The target was an acetyltransferase (GNAT) domain-containing protein from Rhodospira, represented by what may be a single domain.

Target sequence: MRLLAVPVEMAAALADHGFDALPPGLGISESRDFLVVAAIATQKLYAANGHEPPWIIYLAIDPGTNTVVGSCGFKAPCRDGTVEIASFTFPPFRGYGHGTAMTEALLNIARARPDVRRVIAHTRRRDGPACQILRGRGFQWSEPVDDPENGSVWRWIWASPPAGEHRS

Its site combined a largely hydrophobic helical face, including F34, V37, I40 and A41, with strand residues such as I57 and F88. Around these lay charged groups, among them D16, D33, K75, R94 and E149. The binder was a 71-residue minibinder that met the site with two helices and a tail.

Starting design: MFEFDEDDFDFLDEDQKNFLKFVLRKIFKRAFRSGGANGEEVAKKLEERLRFFRKNAEDLAELFDFFRFRQ

This is the structural model for those sequences.
């Protein structure tokens, strides 16, 4: 899985159907409408939280087909050792392991940063593909959340192993 | 001509509905700018976008939850 960073200008262009802002040769024909919606949402997120790499939004690219298959990233800059991630596989590309690949790619970014101790994610309150992906990548279900800012969701936590512990 | 019926999206919470309205408004403004005086072409384009939203409502709710706004 290759992650393409989404700069502020790229989000604005994509939100207005300006697909020329993408690198040439990317396959987008099956996902244009979802890509526009994701770009509009990315603009709202950047307006609220700023654009502070690497804690940003990415487009997920399948290297085998050079196709944009989804979007993923960090909802805000790291705070108090914690980052929150999310991913969205565009519906035409579901069932090929892209959600797992996006989650692993984001965890690699977070693990490369010594200031990150914990990664959180939220899912709807139903056991489904998103929960299976998080569980398979080492997230643990933590608690239900029901507040105005998160809605009605389940919280999942991935935490760095304590120093000096070995895991097999 | 064309109408966002909130009852088609009763399974969404208020923030999800507001997000979809915001997205639709941006797409609507673009269609008017690009369509010029051709009202029939603008109406057709907007119908296609609404059909997309109805067909994909649950998936779009997931996309909104990904981008959910904390302020």
């Amino acid at each position: 899985m290759r992650l393409l960073a989404v700069p502020v200008e790229m989000a604005a262009a994509l939100a207005d159907h300006g697909f020329d802002a993408l690198p040439p040769g990317l396959g987008i024909s099956e996902s244009r409408d979802f890509l526009v919606v994701a770009a509009i949402a990315t603009q709202k997120l950047y307006a609220a939280n700023g654009h502070e790499p690497p804690w940003i939004i990415y487009l997920a690219i399948d290297p085998g087909t050079n196709t944009v298959v989804g979007s993923c990233g960090f909802k805000a800059p790291c705070r108090d050792g914690t980052v929150e991630i999310a991913s969205f596989t565009f519906p035409p590309f579901r069932g090929y392991g892209h959600g797992t690949a996006m989650t692993e790619a984001l965890l690699n970014i977070a693990r490369a940063r010594p200031d990150v101790r914990r990664v959180i994610a939220h899912t709807r309150r139903r056991d489904g593909p998103a929960c299976q992906i998080l569980r398979g990548r080492g997230f643990q279900w933590s608690e239900p959340v029901d507040d105005p800012e998160n809605g009605s969701v389940w919280r999942w936590i991935w935490a760095s192993p304590p120093a000096g512990e070995h895991r097999s | 001509m064309f109408e966002f019926d909130e009852d088609d999206f009763d399974f969404l919470d208020e923030d999800q509905k507001n997000f979809l309205k915001f997205v639709l408004r941006k797409i609507f403004k673009r269609a008017f700018r690009s369509g010029g005086a051709n009202g029939e072409e603008v109406a057709k384009k907007l119908e296609e976008r609404l059909r997309f939203f109805r067909k994909n409502a649950e998936d779009l709710a997931e996309l909104f939850d990904f981008f959910r706004f904390r302020q």

Every structure and verdict here came from computation, and no affinity was measured. In each round a script changed the baseline, the best design so far. Changes always refer to the binder, and the residues they touched belong to the target.

We begin with K26Y/D59M/F66L/R68T. K26 had hydrogen-bonded to the target's Q43, D59 had paired with R94, F66 had rested against I57 and neighboring strands, and R68 had touched N150. The calculation strongly disfavored the variant and could not place it reliably. Disturbing several anchors at once may have been too much.

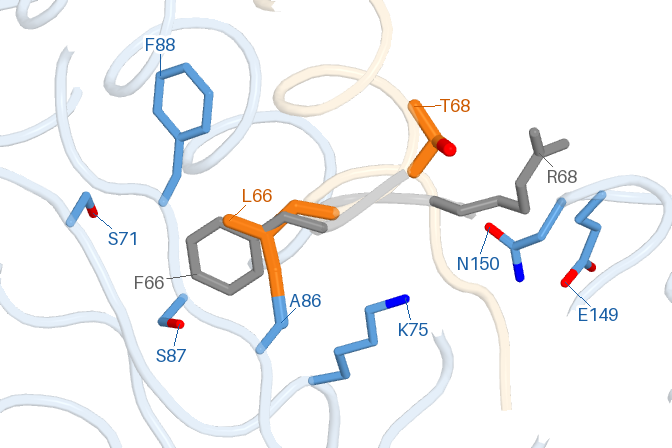
F66L and R68T are shown near the target's K75, F88 and N150, with old side chains gray, new ones orange and target residues blue. Each close-up shows one of several predicted models, with close polar atoms joined by dashes; the text follows the consensus of the predictions, so the two can differ.

Round two made one change, K26R, where lysine had lain against I40 and bonded to Q43. It came out ahead in the prediction and became the baseline. Arginine kept both contacts, while the binder's F66 gained S87 and its F69 gained L45. Perhaps the longer side chain let the binder settle differently.

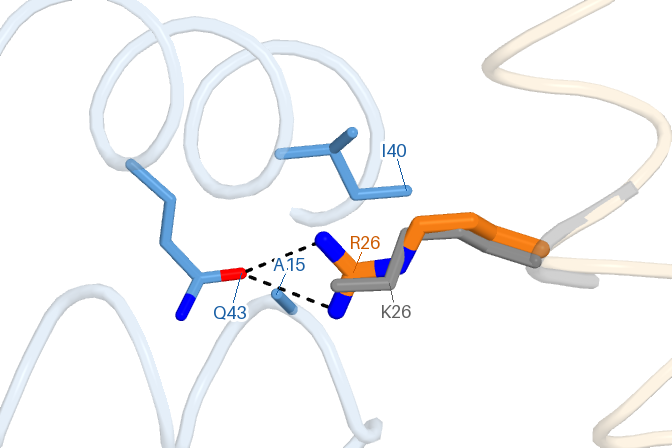
K26R is shown with the target's A15, I40 and Q43.

Next came F22I/I27V/F52L/L63F. F22 had covered I40 and K44, I27 had grazed V37 and I40, F52 had met D33 and F34, and L63 had sat among V37, A38 and F88. This came out far behind, without a dependable modelled arrangement. Removing two rings and crowding in another plausibly spoiled the hydrophobic fit.

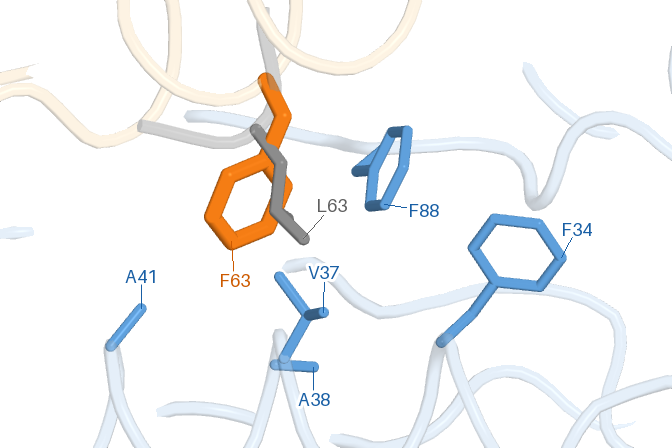
L63F is shown among the target's F34, V37, A38 and F88.

Round four tried D15V/R30T/L60W/F69H. D15 had brushed P148, R30 had bonded to D16 and H17, L60 had covered F34 and V37, and F69 had reached K44, L45 and A48. The calculation disfavored it. Tryptophan kept leucine's partners, but threonine lost the hydrogen bonds and histidine held only L45, so thinner contact may have contributed.

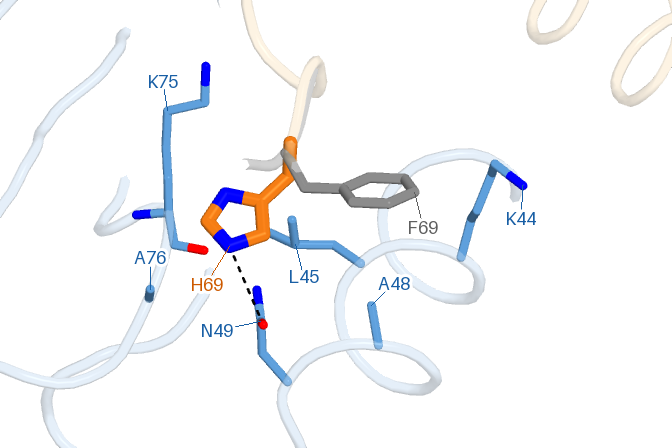
F69H is shown beside the target's K44, L45 and A48.

I27F followed, at a position that had only skimmed V37 and I40. The prediction was essentially level, and the baseline stayed. The ring reached H17, D33, V36 and V37, but the binder's R30 lost its bond to H17, possibly cancelling the gain.

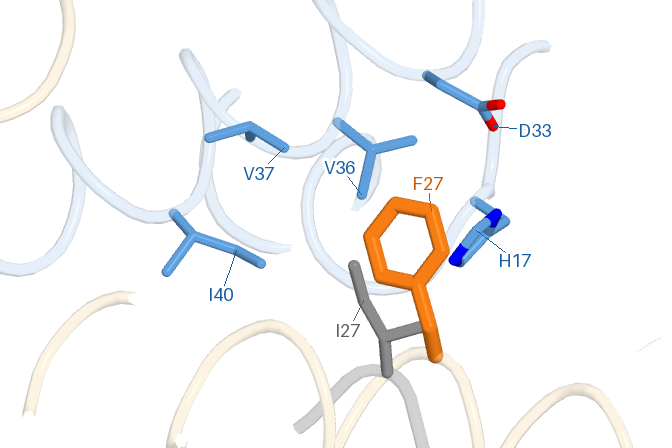
I27F is shown with the target's H17, D33, V36 and V37.

In round six the changes were Q16N/R33F/D65R/F69L. Q16 had no regular partner, R33 had formed a salt bridge with D16, D65 had bonded through its backbone to K75, and F69 had spanned K44, L45 and A48. The variant came out behind. The salt bridge, the backbone bond and the K44 contact all disappeared, and any of these could have mattered.

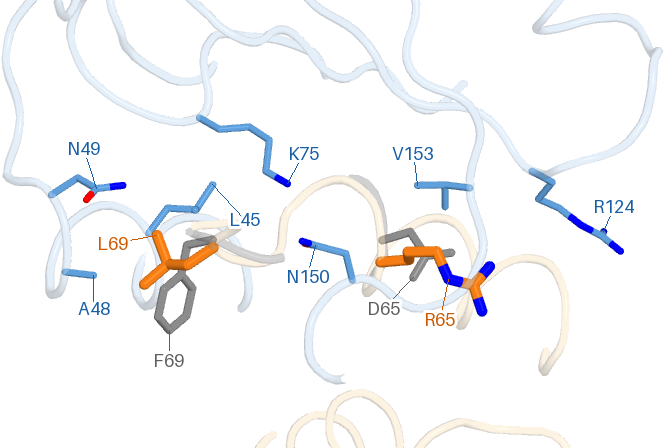
F69L and D65R are shown near the target's L45, A48, K75 and N150.

Then came F22L/N56L/F69N/Q71R. F22 had lain over I40 and K44, N56 against F34, and F69 along K44, L45 and A48, while Q71 had just reached A48. Strongly disfavored by the calculation, the variant had no trustworthy placement. Lost aromatic surface was one possible cause.

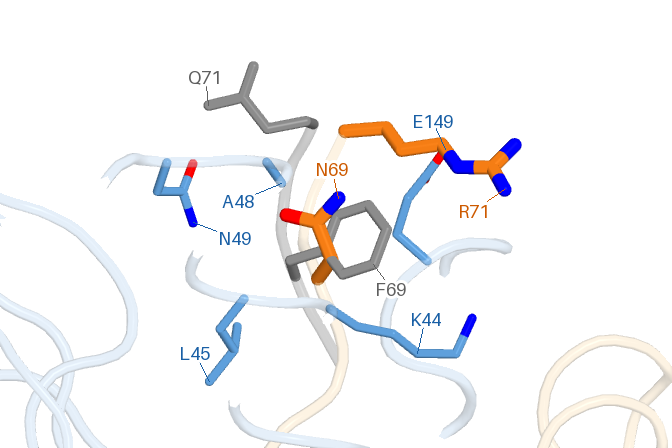
F69N and Q71R are shown near the target's K44, L45 and A48.

Round eight brought D15G/D65N/F66T/F69P. D15 had grazed P148, D65 had bonded to K75, F66 had spread across I57, S71, C72 and A86 through F88, and F69 had covered K44, L45 and A48. The calculation favored it, and all four changes were kept. Threonine retained A86 through F88, proline retained L45 and A48, and the binder's R26 traded Q43 for the backbone of A15. Smaller side chains may have allowed better seating, though the contacts alone did not explain the gain.

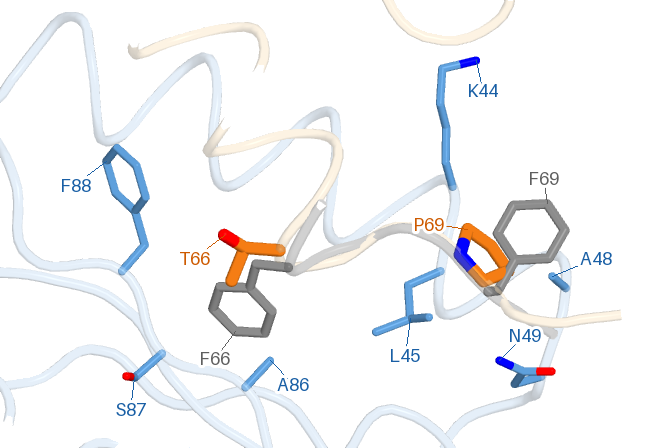
F66T and F69P are shown with the target's L45, A48, A86, S87 and F88.

On that baseline came R33K/R49N/F52L/R68H. R33 and R49 had paired with the target's D16 and D33 respectively, F52 had touched D33 and F34, and R68 had bonded to K75, E149 and N150. The prediction put this far behind. Both salt bridges vanished, leucine lost F34, and histidine lost N150. Even lysine failed to hold D16, suggesting that reach mattered alongside charge.

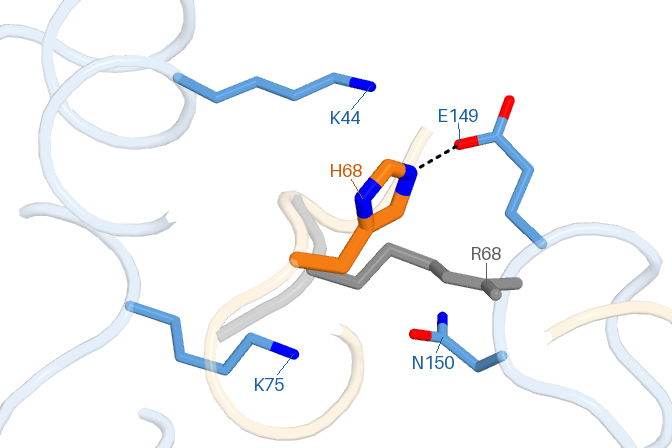
R68H is shown with the target's K44, K75, E149 and N150.

Round ten tested R26Q/F52S/F67E/R68E. R26 had met A15 and I40, F52 had met D33 and F34, F67 now nestled among I57, S71, C72 and F88, and R68 had engaged K75, E149 and N150. It was heavily disfavored, and its position remained uncertain. Putting one acid in a hydrophobic pocket and another beside E149 would be expected to weaken binding.

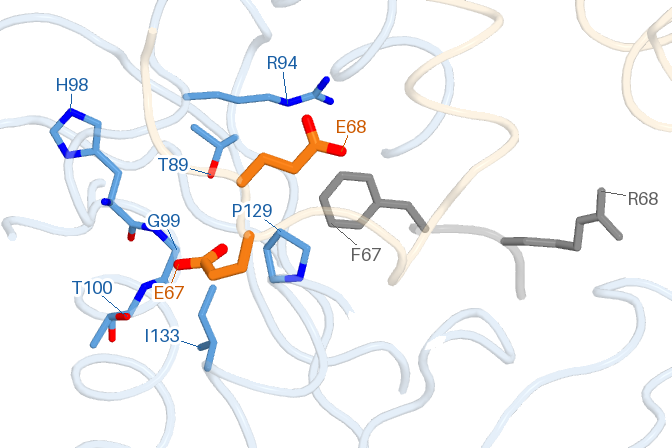
F67E and R68E are shown near the target's T89, R94 and H98, with the variant overlaid on the earlier design's pose.

R49Q/F52Y/L60M/T66V came next. R49 had bridged to D33, F52 had touched D33 and F34, L60 had covered F34 and V37, and T66 had lain along A86 through F88. The result came out behind in the prediction. Methionine kept its partners, but glutamine gave up the salt bridge, tyrosine lost F34 and valine lost F88. These small losses may have added up.

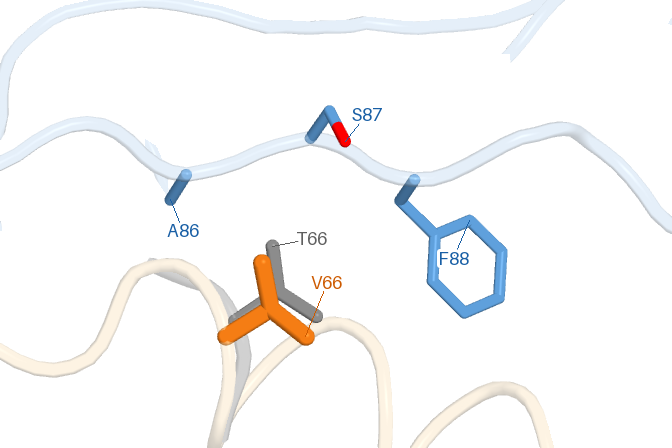
T66V is shown against the target's A86, S87 and F88.

Round twelve combined I27F/R49K/F64Y/R68K. I27 and F64 had no steady partners, R49 had paired with D33, and R68 had bonded to K75, E149 and N150. This came out ahead and was carried forward. F27 covered H17, D33, V36 and V37, Y64 stayed free, and the lysines preserved the links to D33, K75 and N150. The binder's E62 also paired with R94. Since I27F alone had been neutral earlier, the gain probably depended on its companions or the altered background.

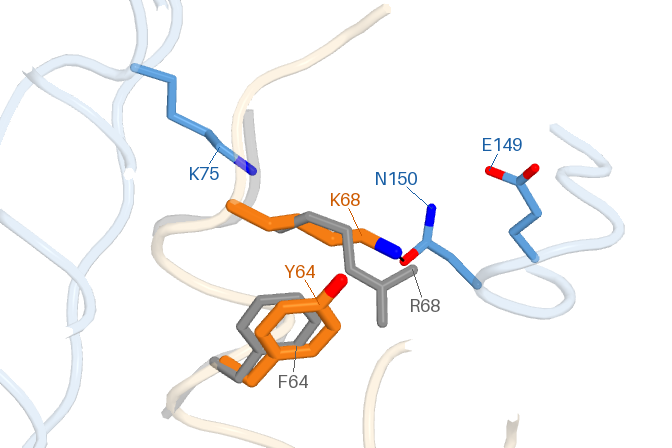
R68K and F64Y are shown near the target's K75, E149 and N150.

After that came F19T/F27K/F67S/K68D. F19 had touched V37, A41 and K44, F27 the patch around V36, and F67 the I57 pocket, while K68 had bonded to K75 and N150. The calculation disfavored this by a wide margin and found no reliable docking. Three rings had given way to polar groups, which likely stripped much of the hydrophobic interface.

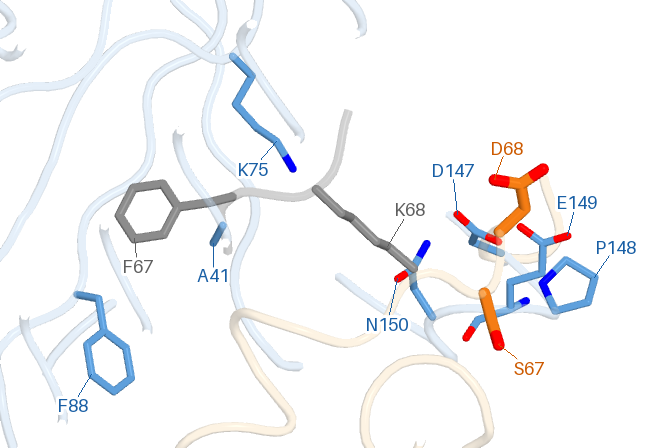
F67S and K68D are shown near the target's A41, K75, F88 and E149, with the variant overlaid on the earlier design's pose.

Round fourteen tried K49E/L60I/F67N/P69A. K49 had paired with D33, L60 had covered F34 and V37, F67 had filled the I57 pocket, and P69 had rested on L45 and A48. It came out far behind. Glutamate faced the like-charged D33, asparagine left the pocket for A41 and T42, isoleucine lost F34, and alanine made only glancing contact. Repulsion and the vacated pocket seemed the likeliest costs.

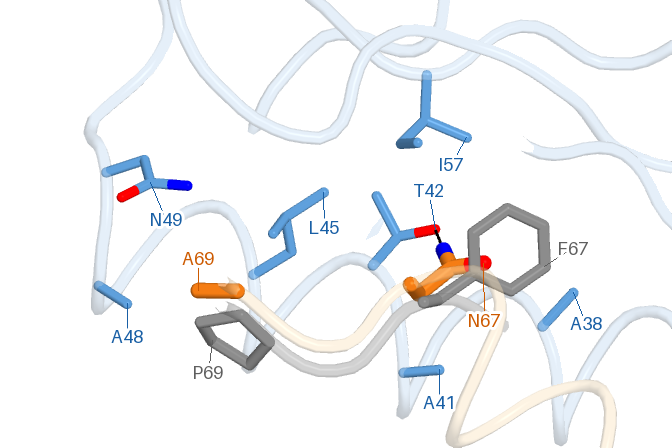
F67N and P69A are shown with the target's A41, T42, L45, A48 and I57.

Then came D13S/F53V/D59Y/N65D. D13 had brushed E149, F53 had no steady partner, D59 had touched F34 and P91 and paired with R94, and N65 had bonded through its backbone to K75. The variant was favored and became the baseline. Tyrosine lay against F34, P91 and R94, and D65 bonded to N150 despite sitting near the acidic E149. The binder's Y64 gained a hydrogen bond to E149, and its K68 a salt bridge to D147. Together these may have outweighed the lost pairing with R94.

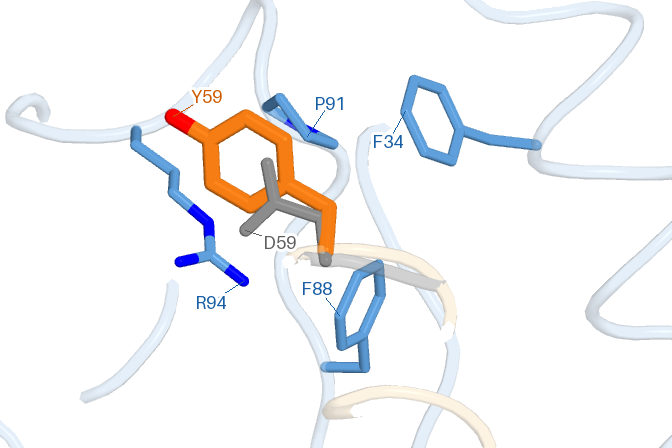
D59Y is shown with the target's F34, F88, P91 and R94.

Round sixteen tested Q16E/R30A/A43R/L60I. Q16 had skimmed E149 and N150, R30 had touched H17, A43 had no regular partner, and L60 had covered F34 and V37. The prediction scarcely moved, so the baseline stood. Glutamate paired with R124, alanine still touched H17, R43 stayed free, and isoleucine lost F34. Gains and losses may have balanced.

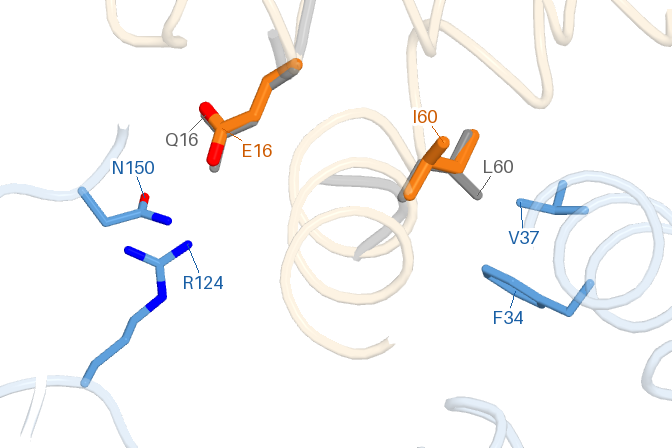
L60I and Q16E are shown with the target's F34, V37, R124 and N150.

The best design was therefore the one from round fifteen, which also carried the changes from rounds two, eight and twelve. It came out far ahead of the start, with a confidently predicted interface.

Final design: MFEFDEDDFDFLSEGQKNFLKFVLRRFFKRAFRSGGANGEEVAKKLEEKLRFVRKNAEYLAELYDTFKPRQ

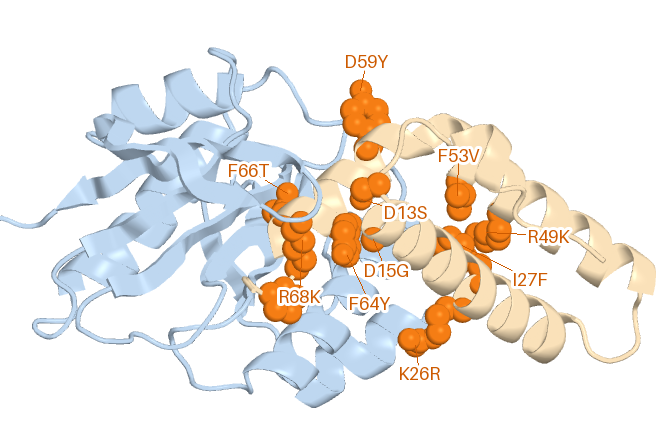
The final complex is shown with the target pale blue, the binder pale orange and side chains that differ from the start as orange spheres.

So what did this target want? Most changes came in groups, which left individual credit uncertain, but the predictions favored a hydrophobic center. The binder's F19, F22, F27, F52, L60 and L63 covered the target's helical face, and F67 sat against I57 and F88. Every variant replacing F22, F52 or F67 came out behind. Nearby, the favored designs accommodated a small threonine at 66, proline at 69 and tyrosine at 59.

Around the rim, the predictions favored arginine at binder position 26 near I40 and Q43, arginine at 33 for D16, and a positive side chain at 49 for D33 and at 68 for the D147 to N150 region. They argued against polar replacements for the central rings, acids at 49 or 68, and assuming that more contacts alone made a better design.